# Shaping a nanobody to fit a cupin, one step at a time

A lone cysteine, the only one in the target's sequence, sits on a strand between an aspartate-bearing loop and a glutamate. The target is a cupin type-2 domain-containing protein from Thermotogota, possibly just one domain of it, and the binder is a 125-residue nanobody.

Target sequence: MKKVNMKELPVIFQKEGIKAKRIYDREAAQANIITIEPGYTLPLHTVPVDIFMFVLEGKGRFTIGDECFELTKHELIEGPKDVPHGIENTGNDPLKVLVVKTPRG

Starting nanobody: EVQLLESGGGLVQPGGSLRLSCAASGRTDSIFAMGWFRQAPGKGREFVATILWKSGYTYYGDSVKGRFTISRDNSKNTAYLQMNSLRAEDTAVYYCAAIRSGTGSLIKESGYDYWGQGTQVTVSS

Modelled complex:
């Protein structure tokens, strides 16, 4: 049995106010923590598997397909496979989002 | 409050081109998206195009794909609609619209918080 502390994990992606840490990576699921600095946006993109996104800290606007949603701490939104999604930090603090792919893809 | 001012409408022959502008003023600091709807006589408002302000990602209505191009200049808080290969059925009042905050649709009028007063586009021989 293995405990993971995300503070001790390496950043696996960093670009223009966005960084990610991979906290779980198995065939059945992959989980990342995405941190987006105030005023920055994770551009719309697709993934070939279903995902869900859960806000750990901060607030943001989530675009799923042709709809947008305001989310804050402890709110969850689904991202269906092959549907474009993006995240904009609309707050004044870092936005931290747990993003889970099931399966890993 | 956000105010939207359309310009560039007019009379044009079929096959011609026209460029609409929509300048935003007021509290523009968090505009999320700007777009265009149009209303022909006797009809409801139809979605034309929208652009996400920061990313530049675009959406188009089926009837205008390939003929119209939406763009923006963030430094001027202005969106542009380039309309090419115009047809008689493009005749309408074109309304600029913006989303500043909230939850909603990017392709339905109900998702838009602010509206311009409209500019007439007439495509006729």
């Amino acid at each position: 049995m293995k405990k993971v502390n995300m503070k001790e994990l390496p950043v696996i992606f960093q670009k223009e106010g966005i960084k990610a840490k991979r906290i779980y990576d198995r065939e059945a699921a992959q989980a990342n923590i995405i941190t987006i600095e105030p005023g920055y946006t994770l551009p719309l993109h697709t993934v070939p598997v279903d995902i869900f996104m859960f806000v750990l800290e901060g607030k943001g606007r989530f675009t799923i397909g042709d709809e947008c949603f305001e989310l804050t701490k402890h709110e969850l939104i689904e991202g269906p496979k092959d549907v474009p999604h993006g995240i904009e930090n609309t707050g004044n603090d870092p936005l931290k989002v747990l993003v889970v792919k099931t399966p890993r893809g | 409050e956000v105010q939207l001012l359309e310009s560039g409408g007019g009379l044009v022959q079929p096959g011609g081109s026209l460029r609409l502008s929509c300048a935003a003023s007021g509290r523009t600091d968090s505009i999320f998206a700007m777009g265009w709807f149009r209303q022909a006589p006797g009809k409801g408002r139809e979605f034309v195009a929208t652009i996400l302000w920061k990313s530049g990602y675009t959406y188009y209505g089926d009837s205008v794909k390939g003929r119209f191009t939406i763009s923006r200049d963030n430094s001027k808080n202005t969106a542009y609609l380039q309309m090419n290969s115009l047809r008689a059925e493009d005749t309408a009042v074109y309304y600029c619209a913006a989303i500043r905050s909230g939850t909603g649709s990017l392709i339905k009028e109900s998702g838009y918080d602010y509206w311009g007063q409209g500019t007439q586009v007439t495509v006729s021989s």

Every structure here, and the effect of every edit, is computed rather than measured. Numbering runs sequentially along each chain, with no antibody scheme applied.

In the starting model, the nanobody's CDR3 loop runs along the target's Asp66, Cys68, Phe69 and Glu70. CDR2 reaches Gly39, Leu44, Gly65 and Glu88, while CDR1 meets Arg61 and Cys68. All edits are to the nanobody, and each step is compared with the parent sequence, meaning the best design so far.

## Step 1: Lys54→Arg + Arg100→Gly

Is this variant a stronger or weaker binder than the parent sequence?

Prediction: stronger, so both edits carry forward.

In CDR2, Arg54 keeps the lysine's salt bridge to the target's Glu88 and hydrogen bond to the Gly39 backbone, and now also rests against Gly39. Its broad, flat tip may cover this spot better. In CDR3, position 100 bonds to the target's Arg61 through its backbone, which glycine can do too. Removing a positive charge near Arg61 could help, but the edits' contributions can't be separated.

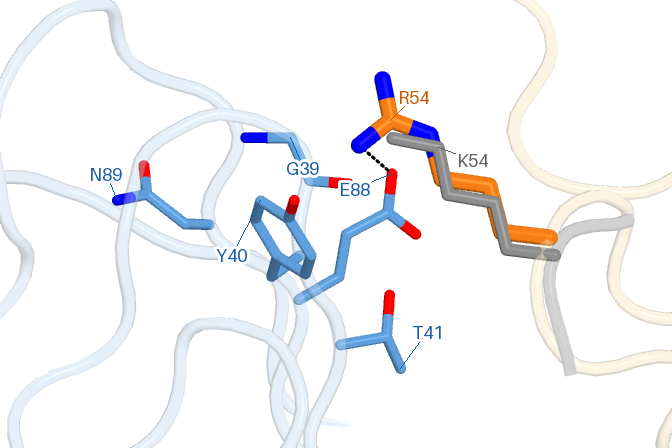
Lys54→Arg beside the target's Gly39 and Glu88, with the old side chain gray, the new one orange and target residues blue. Dashes in these pictures mark polar contacts in a single prediction; the description keeps to bonds found in a majority of the models.

## Step 2: Thr103→Glu + Leu106→Tyr

True or false: with these CDR3 edits, the nanobody is expected to bind less well than the parent sequence.

Prediction: false; it binds better, and both edits join the parent sequence.

Like the threonine, Glu103 lies against the target's Phe69 and bonds to the Glu70 backbone. Tyr106 retains the leucine's grip on Asp66, backbone pairing included, while adding contact with Thr63 and Cys68 and a hydrogen bond to Thr63. A ring with a polar tip plausibly suits this partly polar surface, though the gain belongs to the pair.

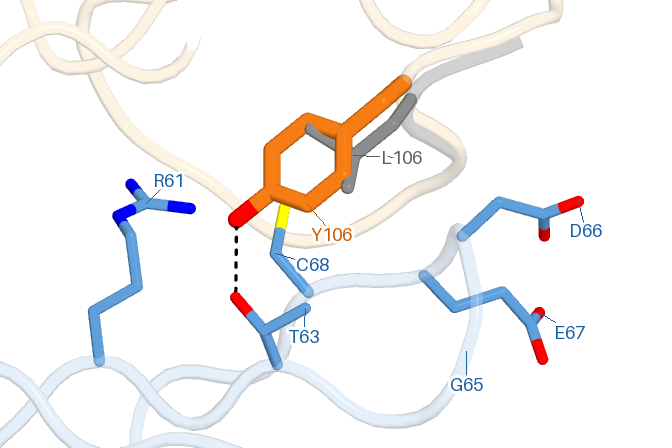
Leu106→Tyr with the target's Thr63, Asp66 and Cys68.

## Step 3: Ser55→Asp

Would you keep this CDR2 variant or drop it?

Prediction: keep it; binding improves, and Asp55 carries forward.

Ser55 only grazes the target's Thr41. Asp55 settles against Pro43 and hydrogen-bonds to the Leu44 backbone, a natural role for a carboxylate. The nanobody's Leu52 also picks up contact with Leu44, and its Tyr57 with Pro84, suggesting that the whole loop sits more snugly.

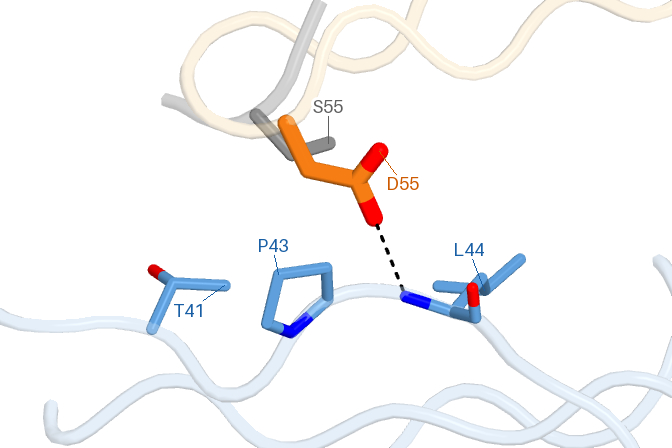
Ser55→Asp near the target's Thr41, Pro43 and Leu44.

## Step 4: Ile99→Phe

Does this CDR3 edit weaken binding?

Prediction: no, binding looks about the same, and the parent sequence stays.

Ile99 has no consistent contact with the target. Phe99 reaches Cys68, and the nanobody's Ser105 gains a hydrogen bond to Asp66. The contacts don't explain why these additions bring no benefit.

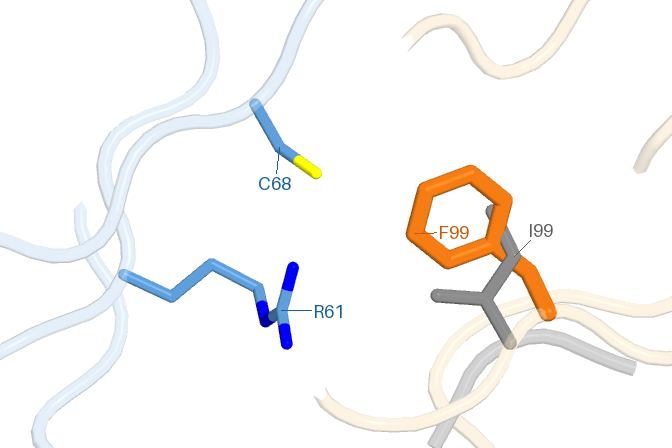
Ile99→Phe with the target's Arg61 and Cys68.

## Step 5: Ile99→Phe + Ser105→Arg

Is this pair of CDR3 edits worth making?

Prediction: not for binding; little change is expected, and neither is adopted.

Phe99 again meets the target's Cys68. Where Ser105 only skims Asp66 and Glu67, Arg105 forms salt bridges with both and lies along Glu67. The charges match, but exposed salt bridges often barely repay the cost of displacing water, which may be the case here.

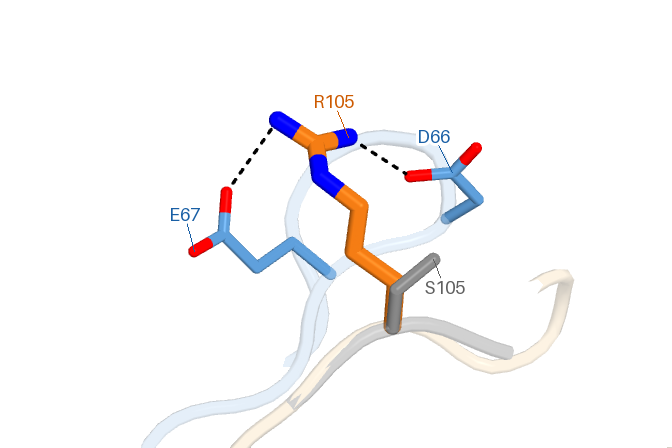
Ser105→Arg beside the target's Asp66 and Glu67.

## Step 6: Phe32→Tyr + Ser105→Tyr

Does this variant bind more strongly or more weakly than the parent sequence?

Prediction: far more weakly, so it is discarded.

In the parent sequence, Phe32 of CDR1 leans on the target's Arg61 and Glu88, and Ser105 sits at the fringe of the interface. The variant has no reliable modelled placement, so there are no new contacts to read. Either the added hydroxyl at 32 or the bulk at 105 might crowd the fit.

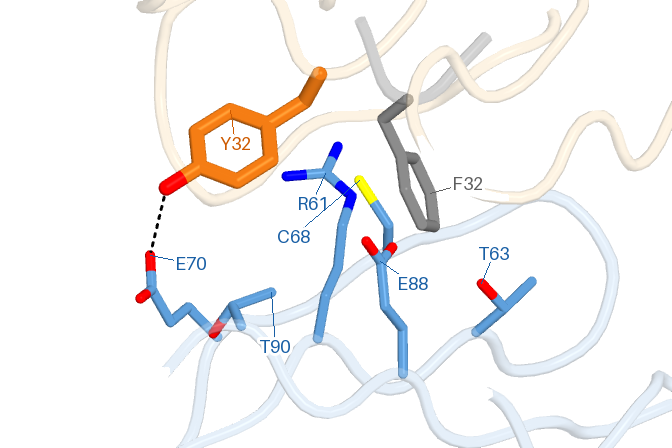
Phe32→Tyr with the target's Arg61, Cys68 and Glu88.

## Step 7: Phe32→Asp + Tyr59→Lys

True or false: with these edits, predicted binding falls below that of the parent sequence.

Prediction: true, and by a wide margin. Neither edit stays.

Charged side chains replace both Phe32 and CDR2's Tyr59, which normally covers the target's Gly65 and Asp66 and bonds to the Gly65 backbone. Pairing aspartate with Arg61 and lysine with Asp66 looks attractive on paper, yet no dependable docking emerges. Losing the aromatic surfaces is a plausible cause.

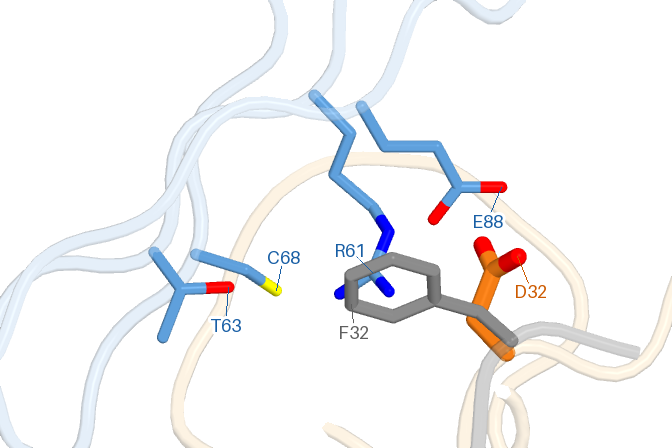
Phe32→Asp near the target's Arg61 and Glu88.

## Step 8: Tyr59→Phe + Tyr106→Ser

Should this variant be kept or dropped?

Prediction: drop it; binding suffers badly.

Phe59 lacks the hydroxyl that bonds to the target's Gly65, and Ser106 lacks the ring that spans Thr63, Asp66 and Cys68. The variant's position on the target is left uncertain. Both tyrosines hold the same loop, so weakening them together may leave it without an anchor.

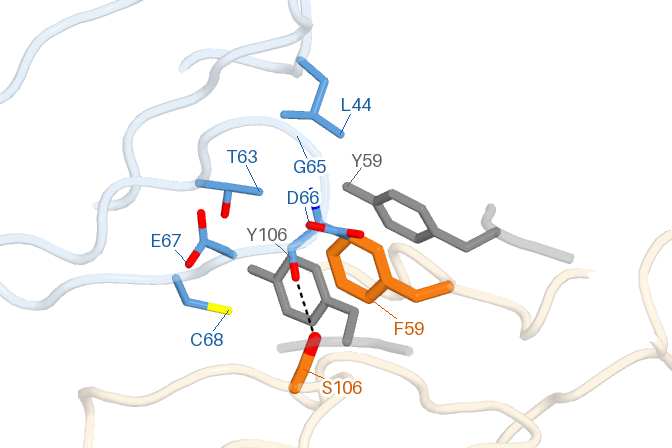
Tyr106→Ser and Tyr59→Phe around the target's Thr63, Gly65, Asp66 and Cys68.

## Step 9: Arg54→Lys + Tyr57→Leu

Do these CDR2 edits weaken binding?

Prediction: yes, severely, and the parent sequence stands.

Lys54 keeps the hydrogen bond to the target's Gly39 and the Glu88 salt bridge, but no longer nestles against either residue. Leu57 touches Leu44 without reaching Pro84. The nanobody's Asp55 also loses Pro43 and Leu44, and Phe32 loses Glu88, although Tyr106 gains Glu67. CDR2 appears to loosen broadly, with neither edit singled out.

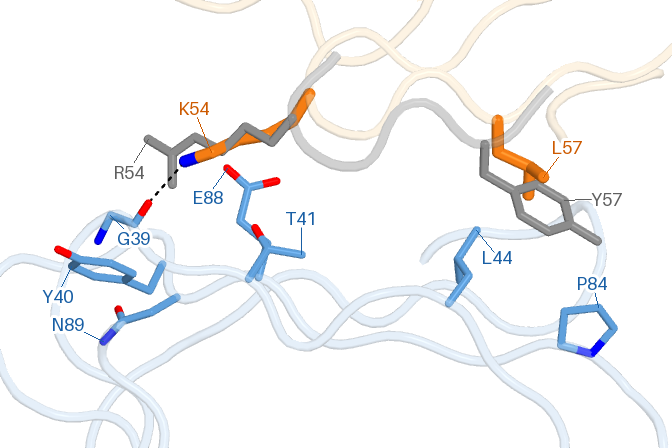
Arg54→Lys and Tyr57→Leu with the target's Gly39, Leu44, Pro84 and Glu88.

## Step 10: Tyr59→Ile

Is this CDR2 edit worth a try?

Prediction: probably not; binding falls, so Tyr59 remains.

Isoleucine only brushes the target's Gly65 and Asp66, and the hydrogen bond to Gly65 disappears. A new contact between the nanobody's Tyr106 and Glu67 doesn't make up for it. A short, branched hydrocarbon seems to lack both the reach and the polar tip this loop favors.

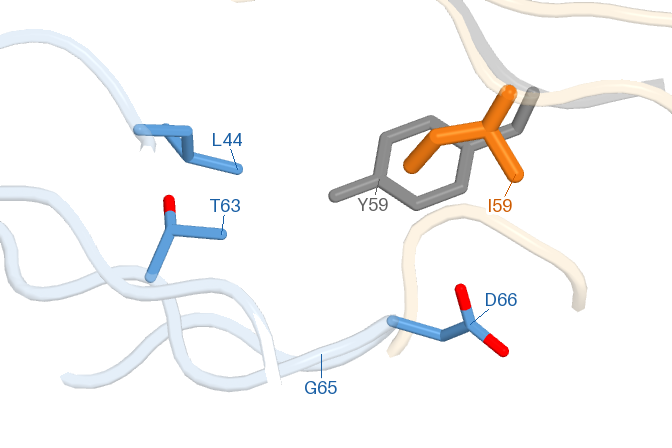
Tyr59→Ile near the target's Gly65 and Asp66.

## Step 11: Arg54→Thr

Is this variant a stronger or weaker binder than the parent sequence?

Prediction: weaker, so Arg54 stays.

Thr54 makes only glancing contact with the target's Thr41 and Glu88. The salt bridge and the Gly39 hydrogen bond are gone. Since this edit comes alone, it is good evidence that the position benefits from length, positive charge or both.

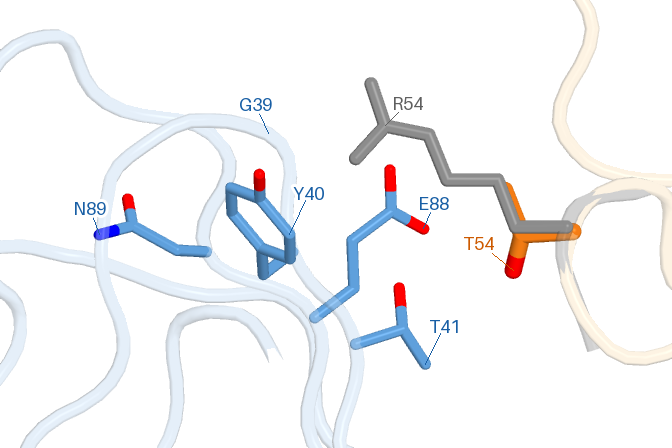
Arg54→Thr with the target's Gly39, Thr41 and Glu88.

## Step 12: Tyr106→Val

True or false: this variant is expected to bind less well than the parent sequence.

Prediction: true, and the edit is set aside.

Val106 still pairs with the target's Asp66 backbone and touches that residue, but gives up Thr63 and Cys68. Elsewhere, the nanobody's Phe32 trades Glu88 for Cys68, and Gly100 bonds to Arg61. With the backbone pairing intact, the decline points to the value of the tyrosine side chain itself.

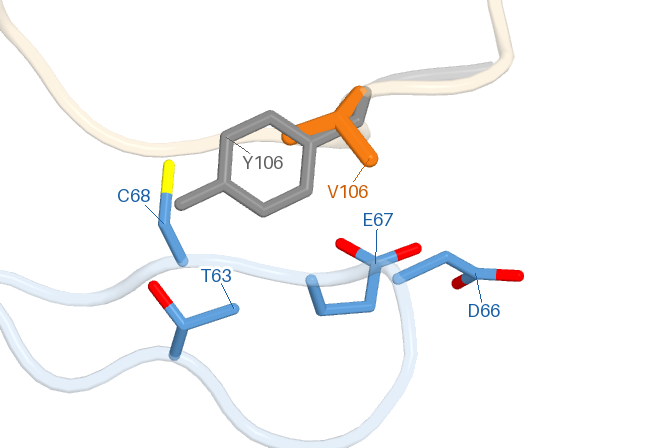
Tyr106→Val beside the target's Thr63, Asp66 and Cys68.

## Step 13: Arg54→Gln + Gly102→Tyr

Would you hold on to this variant or let it go?

Prediction: let it go; binding declines.

Gln54 is fairly long but neutral, and it loses the target's Glu88 salt bridge and Gly39 hydrogen bond. In CDR3, Tyr102 lies against Glu70 and Thr90, but the glycine's backbone bonds to Arg61 and Glu70 vanish. Tyr106 now touches and bonds to Arg61. Either edit could account for the decline.

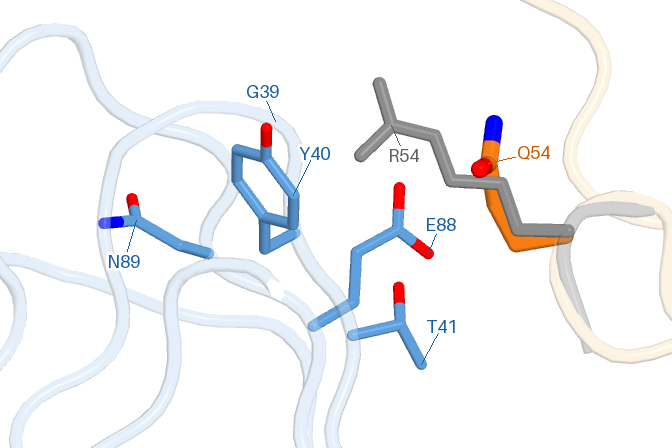
Arg54→Gln near the target's Gly39, Thr41 and Glu88.

## Step 14: Glu103→Asp + Gly104→Tyr

Is binding weakened by these CDR3 edits?

Prediction: yes, greatly, so both are left out.

Asp103 keeps the target's Phe69 and the bond to the Glu70 backbone, though it no longer rests against Glu70. Tyr104 preserves the backbone pairing with Cys68, adds contact with it and bonds to Arg61. These contacts don't explain so large a fall. Replacing a flexible glycine may strain the loop, but that is a guess.

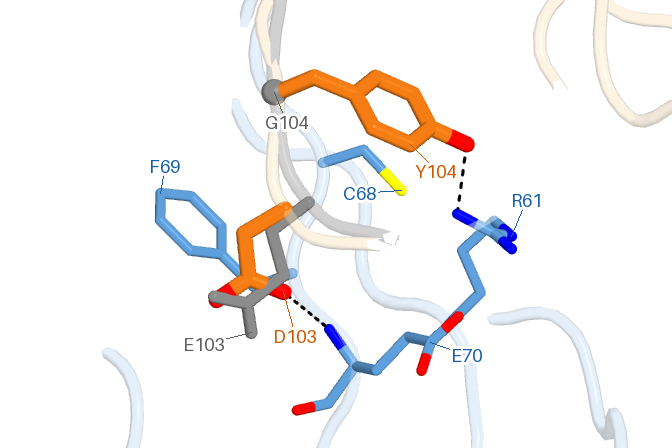
Glu103→Asp and Gly104→Tyr along the target's Arg61, Cys68, Phe69 and Glu70.

## Step 15: Asp55→Ser + Tyr106→Met

Are these edits worth adopting?

Prediction: probably not; binding drops, and the parent sequence is unchanged.

Ser55 lets go of the target's Pro43 and Leu44, while Leu52 loses Leu44 and Tyr57 loses Pro84, mirroring step 3. Met106 keeps the Asp66 backbone pairing and spreads over Asp66, Glu67 and Cys68, but misses Thr63. Phe32 and Gly100 shift as in step 12. Both edits remove a hydrogen bond, so both may contribute.

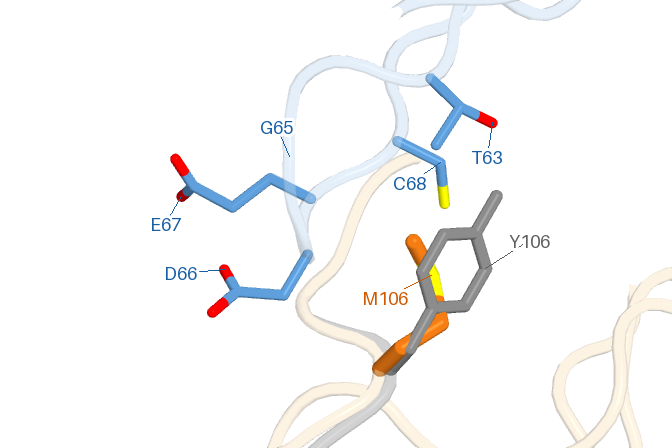
Tyr106→Met with the target's Thr63, Asp66, Glu67 and Cys68.

## Step 16: Tyr59→Phe + Ser101→Asn

Does this variant come out stronger or weaker than the parent sequence?

Prediction: weaker, so neither edit is kept.

Phe59 still covers the target's Gly65 and Asp66 but cannot hydrogen-bond to Gly65. In CDR3, Ser101 grazes Arg61 and Glu70, whereas Asn101 grazes only Arg61. The missing hydroxyl is the likelier cause, in keeping with the other edits at 59, though it isn't isolated here.

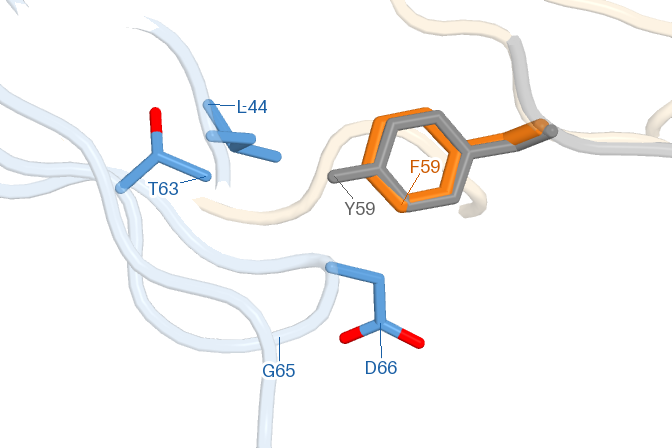
Tyr59→Phe beside the target's Gly65 and Asp66.

## What this target wants

The best design is the one from step 3, carrying Lys54→Arg + Ser55→Asp + Arg100→Gly + Thr103→Glu + Leu106→Tyr. It is predicted to bind far better than the starting nanobody, with a confidently modelled interface.

Final nanobody: EVQLLESGGGLVQPGGSLRLSCAASGRTDSIFAMGWFRQAPGKGREFVATILWRDGYTYYGDSVKGRFTISRDNSKNTAYLQMNSLRAEDTAVYYCAAIGSGEGSYIKESGYDYWGQGTQVTVSS

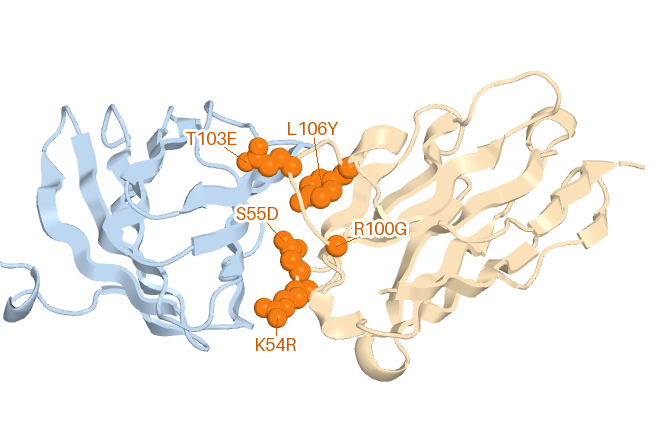
The final complex, with the target pale blue, the nanobody pale orange and the side chains that differ from the start as orange spheres.

In CDR2, the predictions favor a long, positive arginine at 54 for the target's Glu88 and Gly39, and an aspartate at 55 for the Leu44 backbone. Leu52 and Tyr57 provide hydrophobic cover around Leu44 and Pro84.

They also favor tyrosines at 59 and 106, whose rings flank the target's Asp66 loop and whose hydroxyls can bond to Gly65 and Thr63. Gly102, Glu103 and Gly104 hold CDR3 along the target's strand, largely through backbone hydrogen bonds, and Ile107 adds contact with Asp66. Phe32 seems best left against Arg61 and Glu88, though it is only ever changed alongside another residue, as are positions 57 and 102 to 104.

Extra contacts from Phe99 and Arg105 bring no predicted gain. The predictions argue against a short or neutral side chain at 54, against replacing either tyrosine at 59 or 106 and, more tentatively, against putting bulky rings in place of the glycines at 102 and 104.